The target was a NIPSNAP domain-containing protein from Gammaproteobacteria.

Target sequence: MIFQLRQYDIHPGKMLAWIEVFETHIRPLHQRLGMTIHGAWQALDTNTFIWIRGFETEAAIDVLEAAYFGSPERKALGDLPQQLIEKMTITRLTDYDPPSTIS

Starting nanobody, numbered sequentially along the chain: QVQLVESGGGLVQAGGSLRLSCAASESIFSIDYMGWFRQAPGPEREFVATIKTKKGKTYYRNSVKGRFTISRDNAKNTVYLQMNNMKPEDTAVYYCAAIKRTDTDSRLYDLYWGQGTQVTVSS

This is the structural model for those sequences.
């Protein structure tokens, strides 16, 4: 599995609006396209939203992101996510040994 | 507007083979990715296989790697999914998908779906 840890610094006062967009539109579309969401959190001490999505292989990322951005559902959002998100940081992750990688 | 016509679904016994076809209404070279998703009962479609139509590079879900082969016939604007050594867990509605870039901006894609074809693998 390849994971993306996605850290979004949200504009002041916009966290609730962002969570509504994420839970109403972004999470369901990921499910319909077969992308897994492994968790989503609001940071306790900063205005940061953190979530993890997974891909079975690195090769699947390009095609599934193209499917996501090509979807009418994502197009209907336009640039609303960009209006709410101040800064985006993405860290790519994989499983590690010992217990989690022995399958 | 890309239209996709799927064929080749049906009933097969475990260990058997089927070949799916997906014909596109326009040149395969005007499409960036073509491929297959599948949906068992539930809201989620899962990725199965795609081909990057210009370069011919293929991608597979791990559970089908070595059993399924995606290919193309450029003259017929058609993509095929050869499914060998089929298992009951392969039972699903299989959807052809095409992803077309609308301009040079990498975030401007259009996603097109076929109507789906039922594949049932009996034990």
């Amino acid at each position: 599995m390849i994971f993306q840890l996605r850290q979004y610094d949200i504009h002041p006062g916009k966290m609730l609006a962002w969570i509504e967009v994420f839970e109403t539109h972004i999470r369901p579309l990921h499910q319909r396209l077969g992308m897994t969401i492994h968790g989503a959190w609001q940071a306790l001490d900063t205005n940061t939203f953190i979530w993890i999505r997974g891909f079975e292989t690195e090769a699947a990322i390009d095609v599934l992101e193209a499917a996501y951005f090509g979807s009418p559902e994502r197009k209907a959002l336009g640039d609303l996510p960009q209006q709410l998100i101040e800064k985006m940081t993405i860290t790519r992750l994989t499983d590690y040994d010992p217990p989690s990688t022995i399958s | 507007q890309v239209q996709l016509v799927e064929s080749g679904g049906g009933l097969v016994q475990a260990g058997g083979s089927l070949r799916l076809s997906c014909a596109a209404s326009e040149s395969i070279f005007s499409i960036d990715y073509m491929g297959w998703f599948r949906q068992a009962p539930g809201p989620e479609r899962e990725f199965v296989a795609t081909i990057k139509t210009k370069k011919g590079k293929t991608y597979y879900r791990n559970s089908v790697k070595g059993r399924f082969t995606i290919s193309r016939d450029n003259a017929k604007n058609t993509v095929y999914l050869q499914m060998n050594n089929m298992k009951p867990e392969d039972t699903a509605v299989y959807y052809c998908a095409a992803i077309k870039r609308t301009d040079t901006d990498s975030r401007l894609y259009d996603l097109y779906w076929g109507q789906g074809t039922q594949v049932t693998v009996s034990s």

All structures and changes in binding reported here were predicted, not measured.

## Step 1: Y33P/L111E

Binder Y33, in CDR1, rested against target V63 and A66. Binder L111, in CDR3, lay against target A67, G70 and S71 and shared a backbone hydrogen bond with G70. With Y33P/L111E in place, predicted binding fell far below that of the start, which remained the working design. No reliable pose emerged. Proline may have distorted CDR1, or glutamate may have put a charge on an uncharged patch.

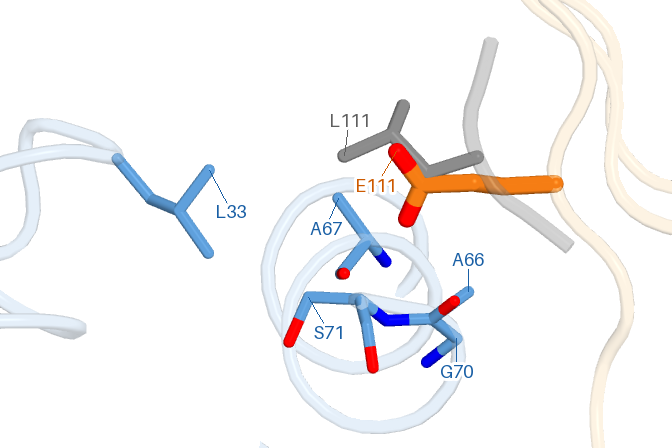
L111E near target L33, A66, A67, G70 and S71, with the old side chain gray, the new one orange and target residues blue. The close-ups each come from a single predicted structure, whose polar contacts are dashed; the text follows the consensus of the predictions, so the two can differ.

## Step 2: T102L

Binder T102, in CDR3, had no consistent target contact. The prediction was that T102L strengthened binding, and it entered the working design. The leucine only grazed target K75, too little contact to explain the gain.

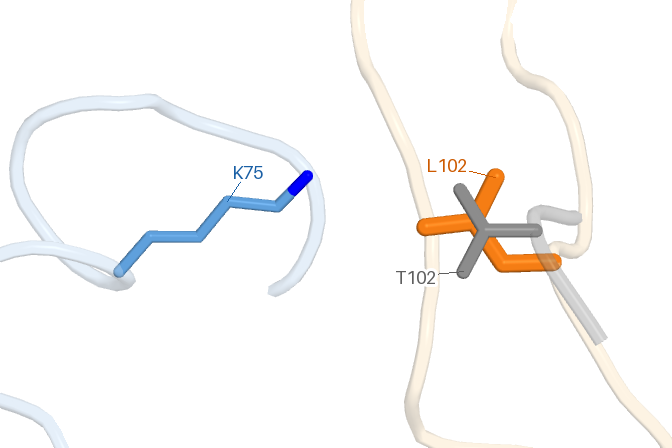
T102L with target K75.

## Step 3: R107M/L111P

In the binder's CDR3, R107 leaned on target F69, and L111 covered the patch around target G70. Variant R107M/L111P was modelled as a severely compromised binder, with no dependable pose, and was dropped. Proline lacks an amide hydrogen and restricts the backbone, so it may have disrupted the bond to G70, though R107M could also have contributed.

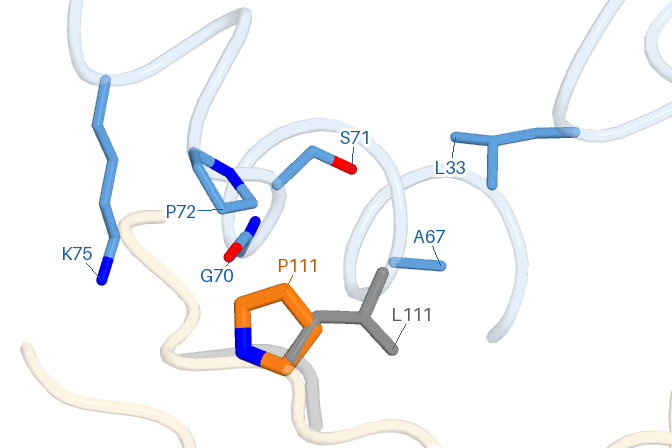
L111P overlaid on the earlier pose, with target L33, A67, G70, S71, P72 and K75.

## Step 4: Y109M

Binder Y109, in CDR3, touched target A66 and F69 and made a backbone hydrogen bond to target K75. Y109M on the binder: predicted binding went down against the working design, so tyrosine stayed. Methionine kept A66 and the hydrogen bond but lost F69, suggesting that contact between the aromatic rings mattered.

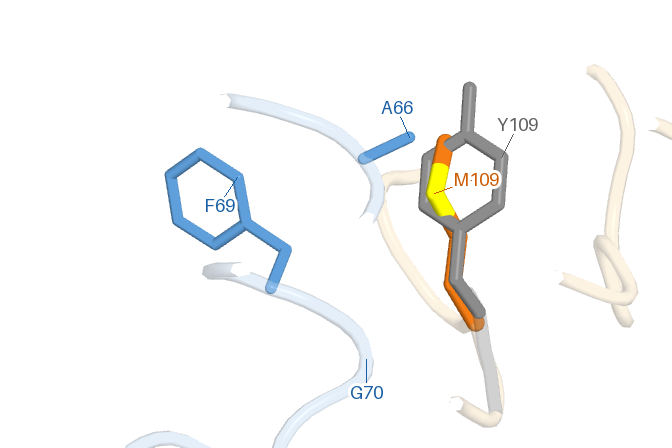
Y109M with target A66, F69 and G70.

## Step 5: D110S/L111N

Binder D110, in CDR3, formed a salt bridge with target K75, while its neighbour L111 met target A67, G70 and S71. Following D110S/L111N, the binder was expected to bind far less tightly, and the pair was discarded. It could not be placed confidently. The lost charge, the lost hydrophobic packing or both may have been responsible.

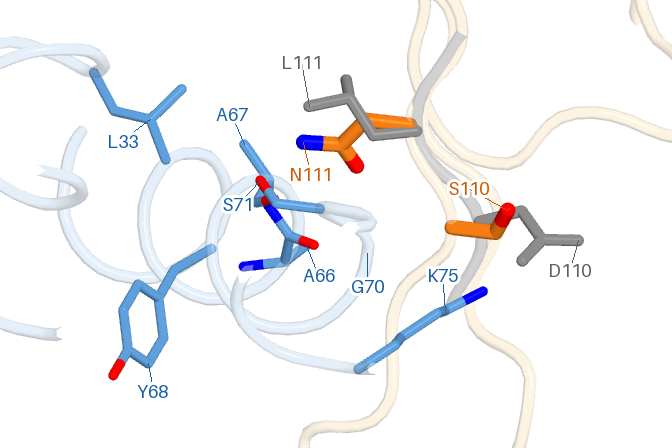
D110S/L111N overlaid on the earlier pose, with target L33, A66, A67, Y68, G70, S71 and K75.

## Step 6: Y33M/L111K

Binder Y33 touched target V63, and binder L111 sat over target A67, G70 and S71. With Y33M/L111K in place, the modelled binder appeared far weaker than the working design and was set aside. Its pose was uncertain. Both new side chains are flexible and lysine is charged, plausibly a poor match for these small, uncharged target residues.

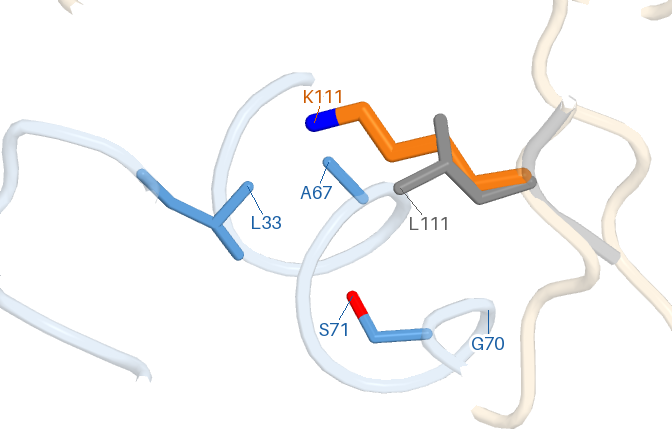
L111K overlaid on the earlier pose, with target L33, A67, G70 and S71.

## Step 7: Y33F

This substitution removed the hydroxyl from binder Y33, which lay against target V63. The computed estimate was that Y33F left binding about unchanged, and the working design kept tyrosine. Phenylalanine held the same contact, so the hydroxyl seemed dispensable.

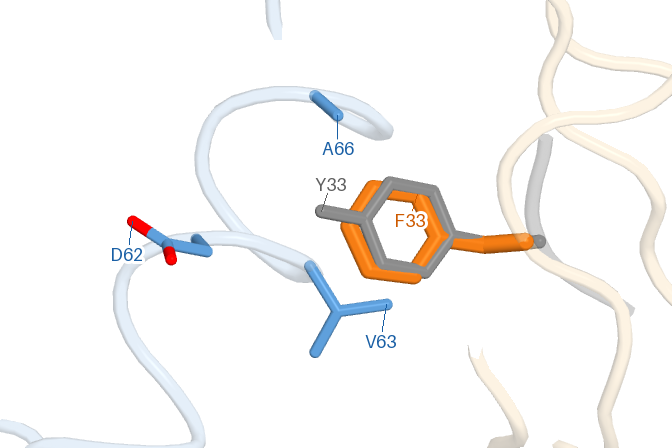
Y33F with target D62, V63 and A66.

## Step 8: Y33L/Y59F

Binder Y33 contacted target V63, and binder Y59, in CDR2, contacted target A59. Variant Y33L/Y59F behaved as a much poorer binder in the prediction and was not kept. The phenylalanine still reached A59, but the leucine had no stable target contact. Losing the ring at binder position 33 seemed the likelier cause, although neither substitution was tested alone.

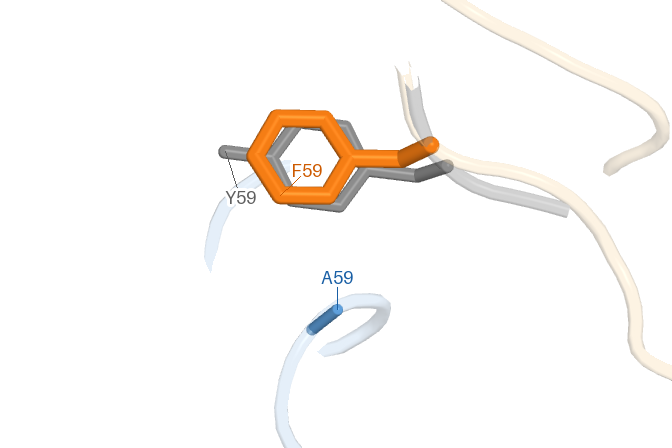
Y59F with target A59.

## Step 9: Y33V/L111F

Binder Y33 met target V63, and binder L111 fitted against target A67, G70 and S71. Y33V/L111F on the binder: computed binding went sharply down, leaving the working design as it was. No trustworthy pose was found. Both replacements were hydrophobic, so shape probably mattered too: valine may have been too short, or phenylalanine too bulky.

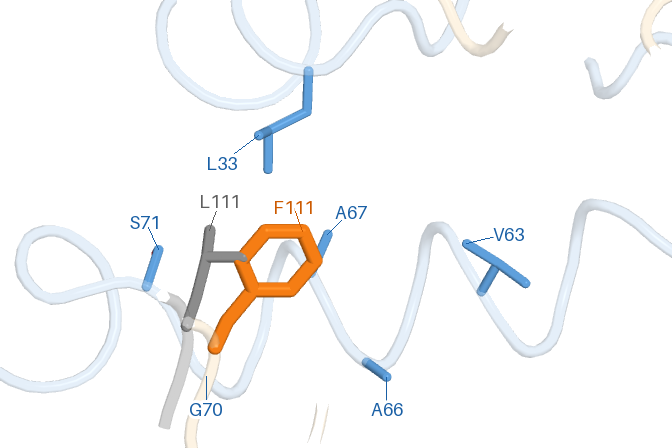
L111F with target L33, V63, A66, A67, G70 and S71.

## Step 10: I99L

Binder I99, in CDR3, sat against A66 and A67 on a target helix. Following I99L, the binder was predicted to hold the target far less tightly, so isoleucine stayed. Leucine retained A66 but lost A67. The two side chains are isomers, which suggested that isoleucine's branch near the backbone fitted this alanine surface more closely.

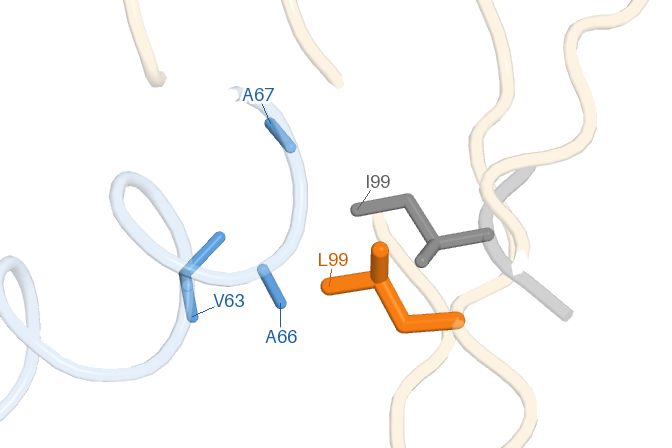
I99L with target V63, A66 and A67.

## Step 11: R107K

Binder R107 lay against target F69. With R107K in place, the binder appeared to match the working design in predicted binding, and arginine was retained. Lysine only brushed target E65 and F69. Close packing here may have mattered little, or the preserved positive charge may have sufficed.

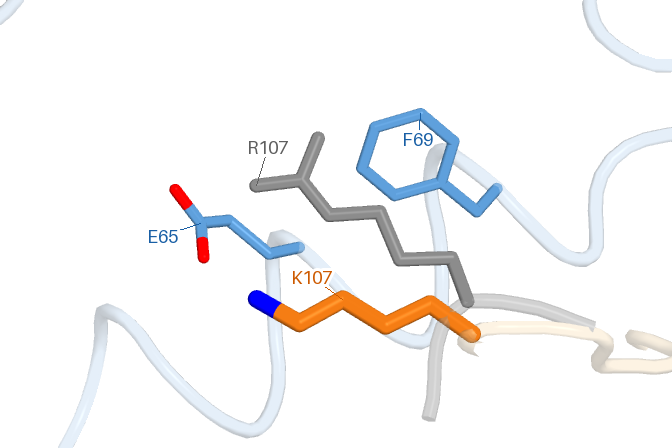
R107K with target E65 and F69.

## Step 12: Y33K/R107Y

Binder Y33 and R107 touched target V63 and F69, respectively. The prediction was that Y33K/R107Y greatly weakened binding, and neither substitution was kept. There was no reliable pose to inspect. Lysine may have suited the nonpolar V63 poorly, but its effect could not be separated from that of replacing the arginine.

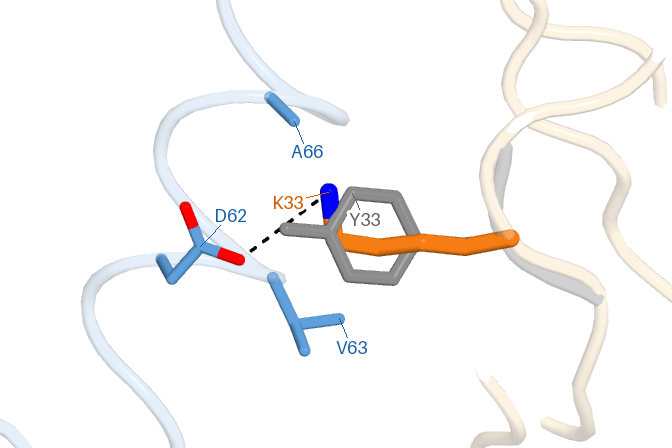
Y33K with target D62, V63 and A66.

## Step 13: D110G

Binder D110 paired its negative charge with target K75. Variant D110G was computed to be a weaker binder and was dropped. Glycine made only faint contact with target G70 and K75, and binder framework residue W113 lost its contact with target L33. The missing salt bridge was the likely cause, perhaps along with a looser loop.

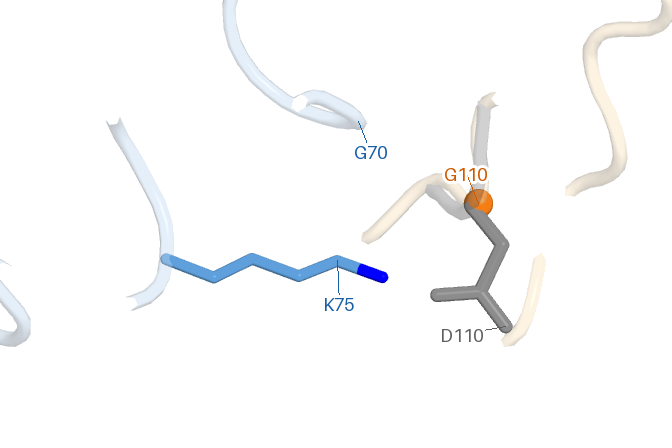
D110G with target G70 and K75.

## Step 14: I99L/D110E

Binder I99 covered target A66 and A67, and binder D110 bridged to target K75. I99L/D110E on the binder: predicted binding fell far below the working design, which was retained. The pose was unresolved. I99L alone had already caused a large loss, so little could be inferred about the longer acid.

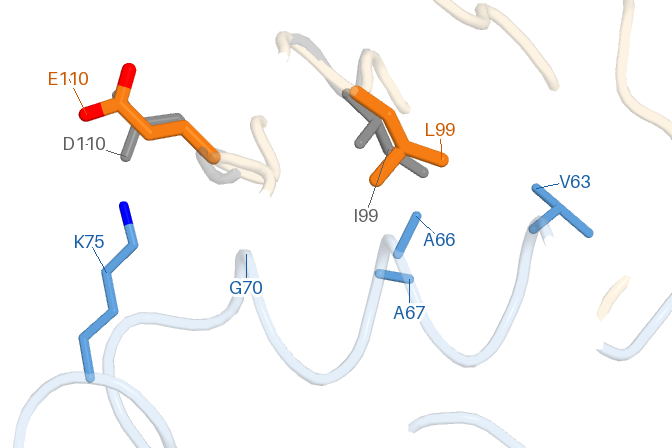
I99L/D110E overlaid on the earlier pose, with target V63, A66, A67, G70 and K75.

## Step 15: L102Q/L111K

Binder L102 skimmed target K75, while binder L111 nestled against target A67, G70 and S71. Following L102Q/L111K, the binder was expected to bind much less tightly and was discarded. Like every variant that replaced L111, it lacked a convincing pose. That pattern pointed to a need for this leucine, though a second substitution was always present.

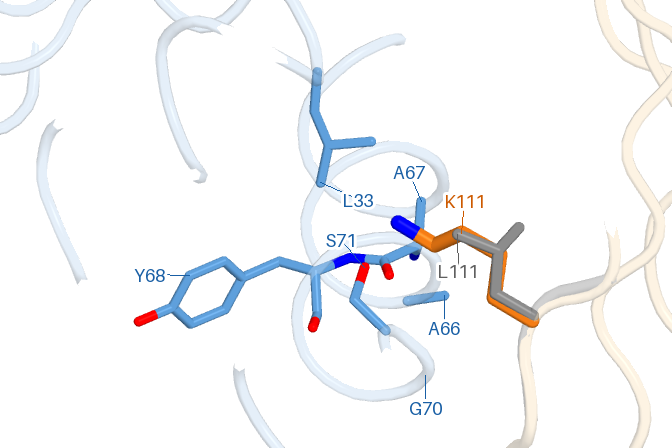
L111K overlaid on the earlier pose, with target L33, A66, A67, Y68, G70 and S71.

## Step 16: S106T/L108D

Neither S106 nor L108, both in the binder's CDR3, touched the target consistently. With S106T/L108D in place, the binder was predicted to outbind the working design, and both were carried forward. The threonine made no lasting contact, but the aspartate formed a salt bridge with target K75, already the partner of binder D110. This charge pairing was the likeliest source of the gain, though it was not tested alone.

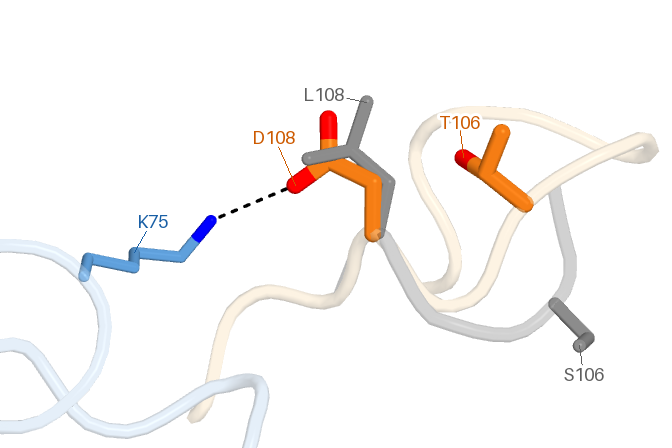
S106T/L108D with target K75.

## Step 17: Y33F/T58L

Binder Y33 now touched target V63 and A66, while binder T58, in CDR2, had no regular target contact. The computed estimate was that Y33F/T58L strengthened binding, and both joined the working design. Phenylalanine reached target D62 as well as V63 and A66, and the leucine made no steady contact. Binder R45 lost its backbone hydrogen bond with target G34. The ring's broader packing may have helped, but Y33F alone had been neutral in step 7, so T58L or the altered CDR3 could also have mattered.

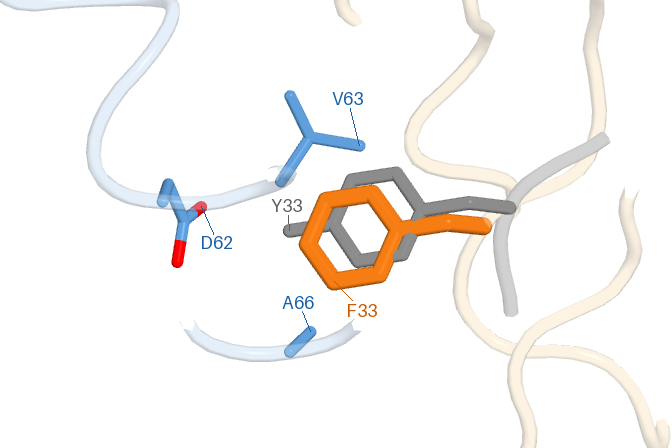
Y33F with target D62, V63 and A66.

## Final design

The best design carried Y33F/T58L/T102L/S106T/L108D. It was predicted to bind far better than the start, with moderate confidence in the modelled interface.

Final sequence: QVQLVESGGGLVQAGGSLRLSCAASESIFSIDFMGWFRQAPGPEREFVATIKTKKGKLYYRNSVKGRFTISRDNAKNTVYLQMNNMKPEDTAVYYCAAIKRLDTDTRDYDLYWGQGTQVTVSS

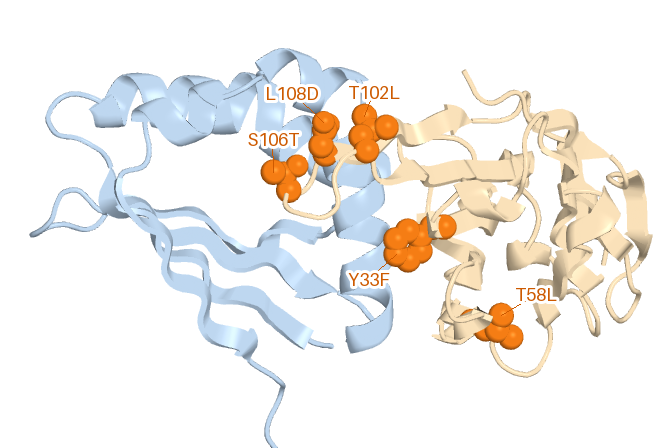
The final complex, with the target pale blue, the binder pale orange and side chains that differ from the start as orange spheres.

The predictions favored close, mostly nonpolar packing along the target helix from D62 to G70. On the binder, that meant an aromatic ring at 33 over target V63, isoleucine at 99 against target A66 and A67, and tyrosine at 109 reaching target F69. On the evidence of paired substitutions, it also meant leucine at 111, with its backbone bonded to target G70. Binder F37, F47, T50 and Y59 extended this surface, but their individual roles were not tested.

Around that patch, the predictions favored complementary charges, chiefly aspartates at binder 108 and 110 facing target K75. In the final model, binder K52 also paired with target D62 and binder R107 with target E65, and lysine had earlier been tolerated at 107.

The changes to avoid, by these predictions, were leucine at binder 99, methionine at 109 and glycine at 110. Every variant that replaced L111 or put a nonaromatic residue at binder 33 also fared far worse. Hydrophobicity alone did not appear to satisfy this target, which also seemed to need the matching side-chain shape.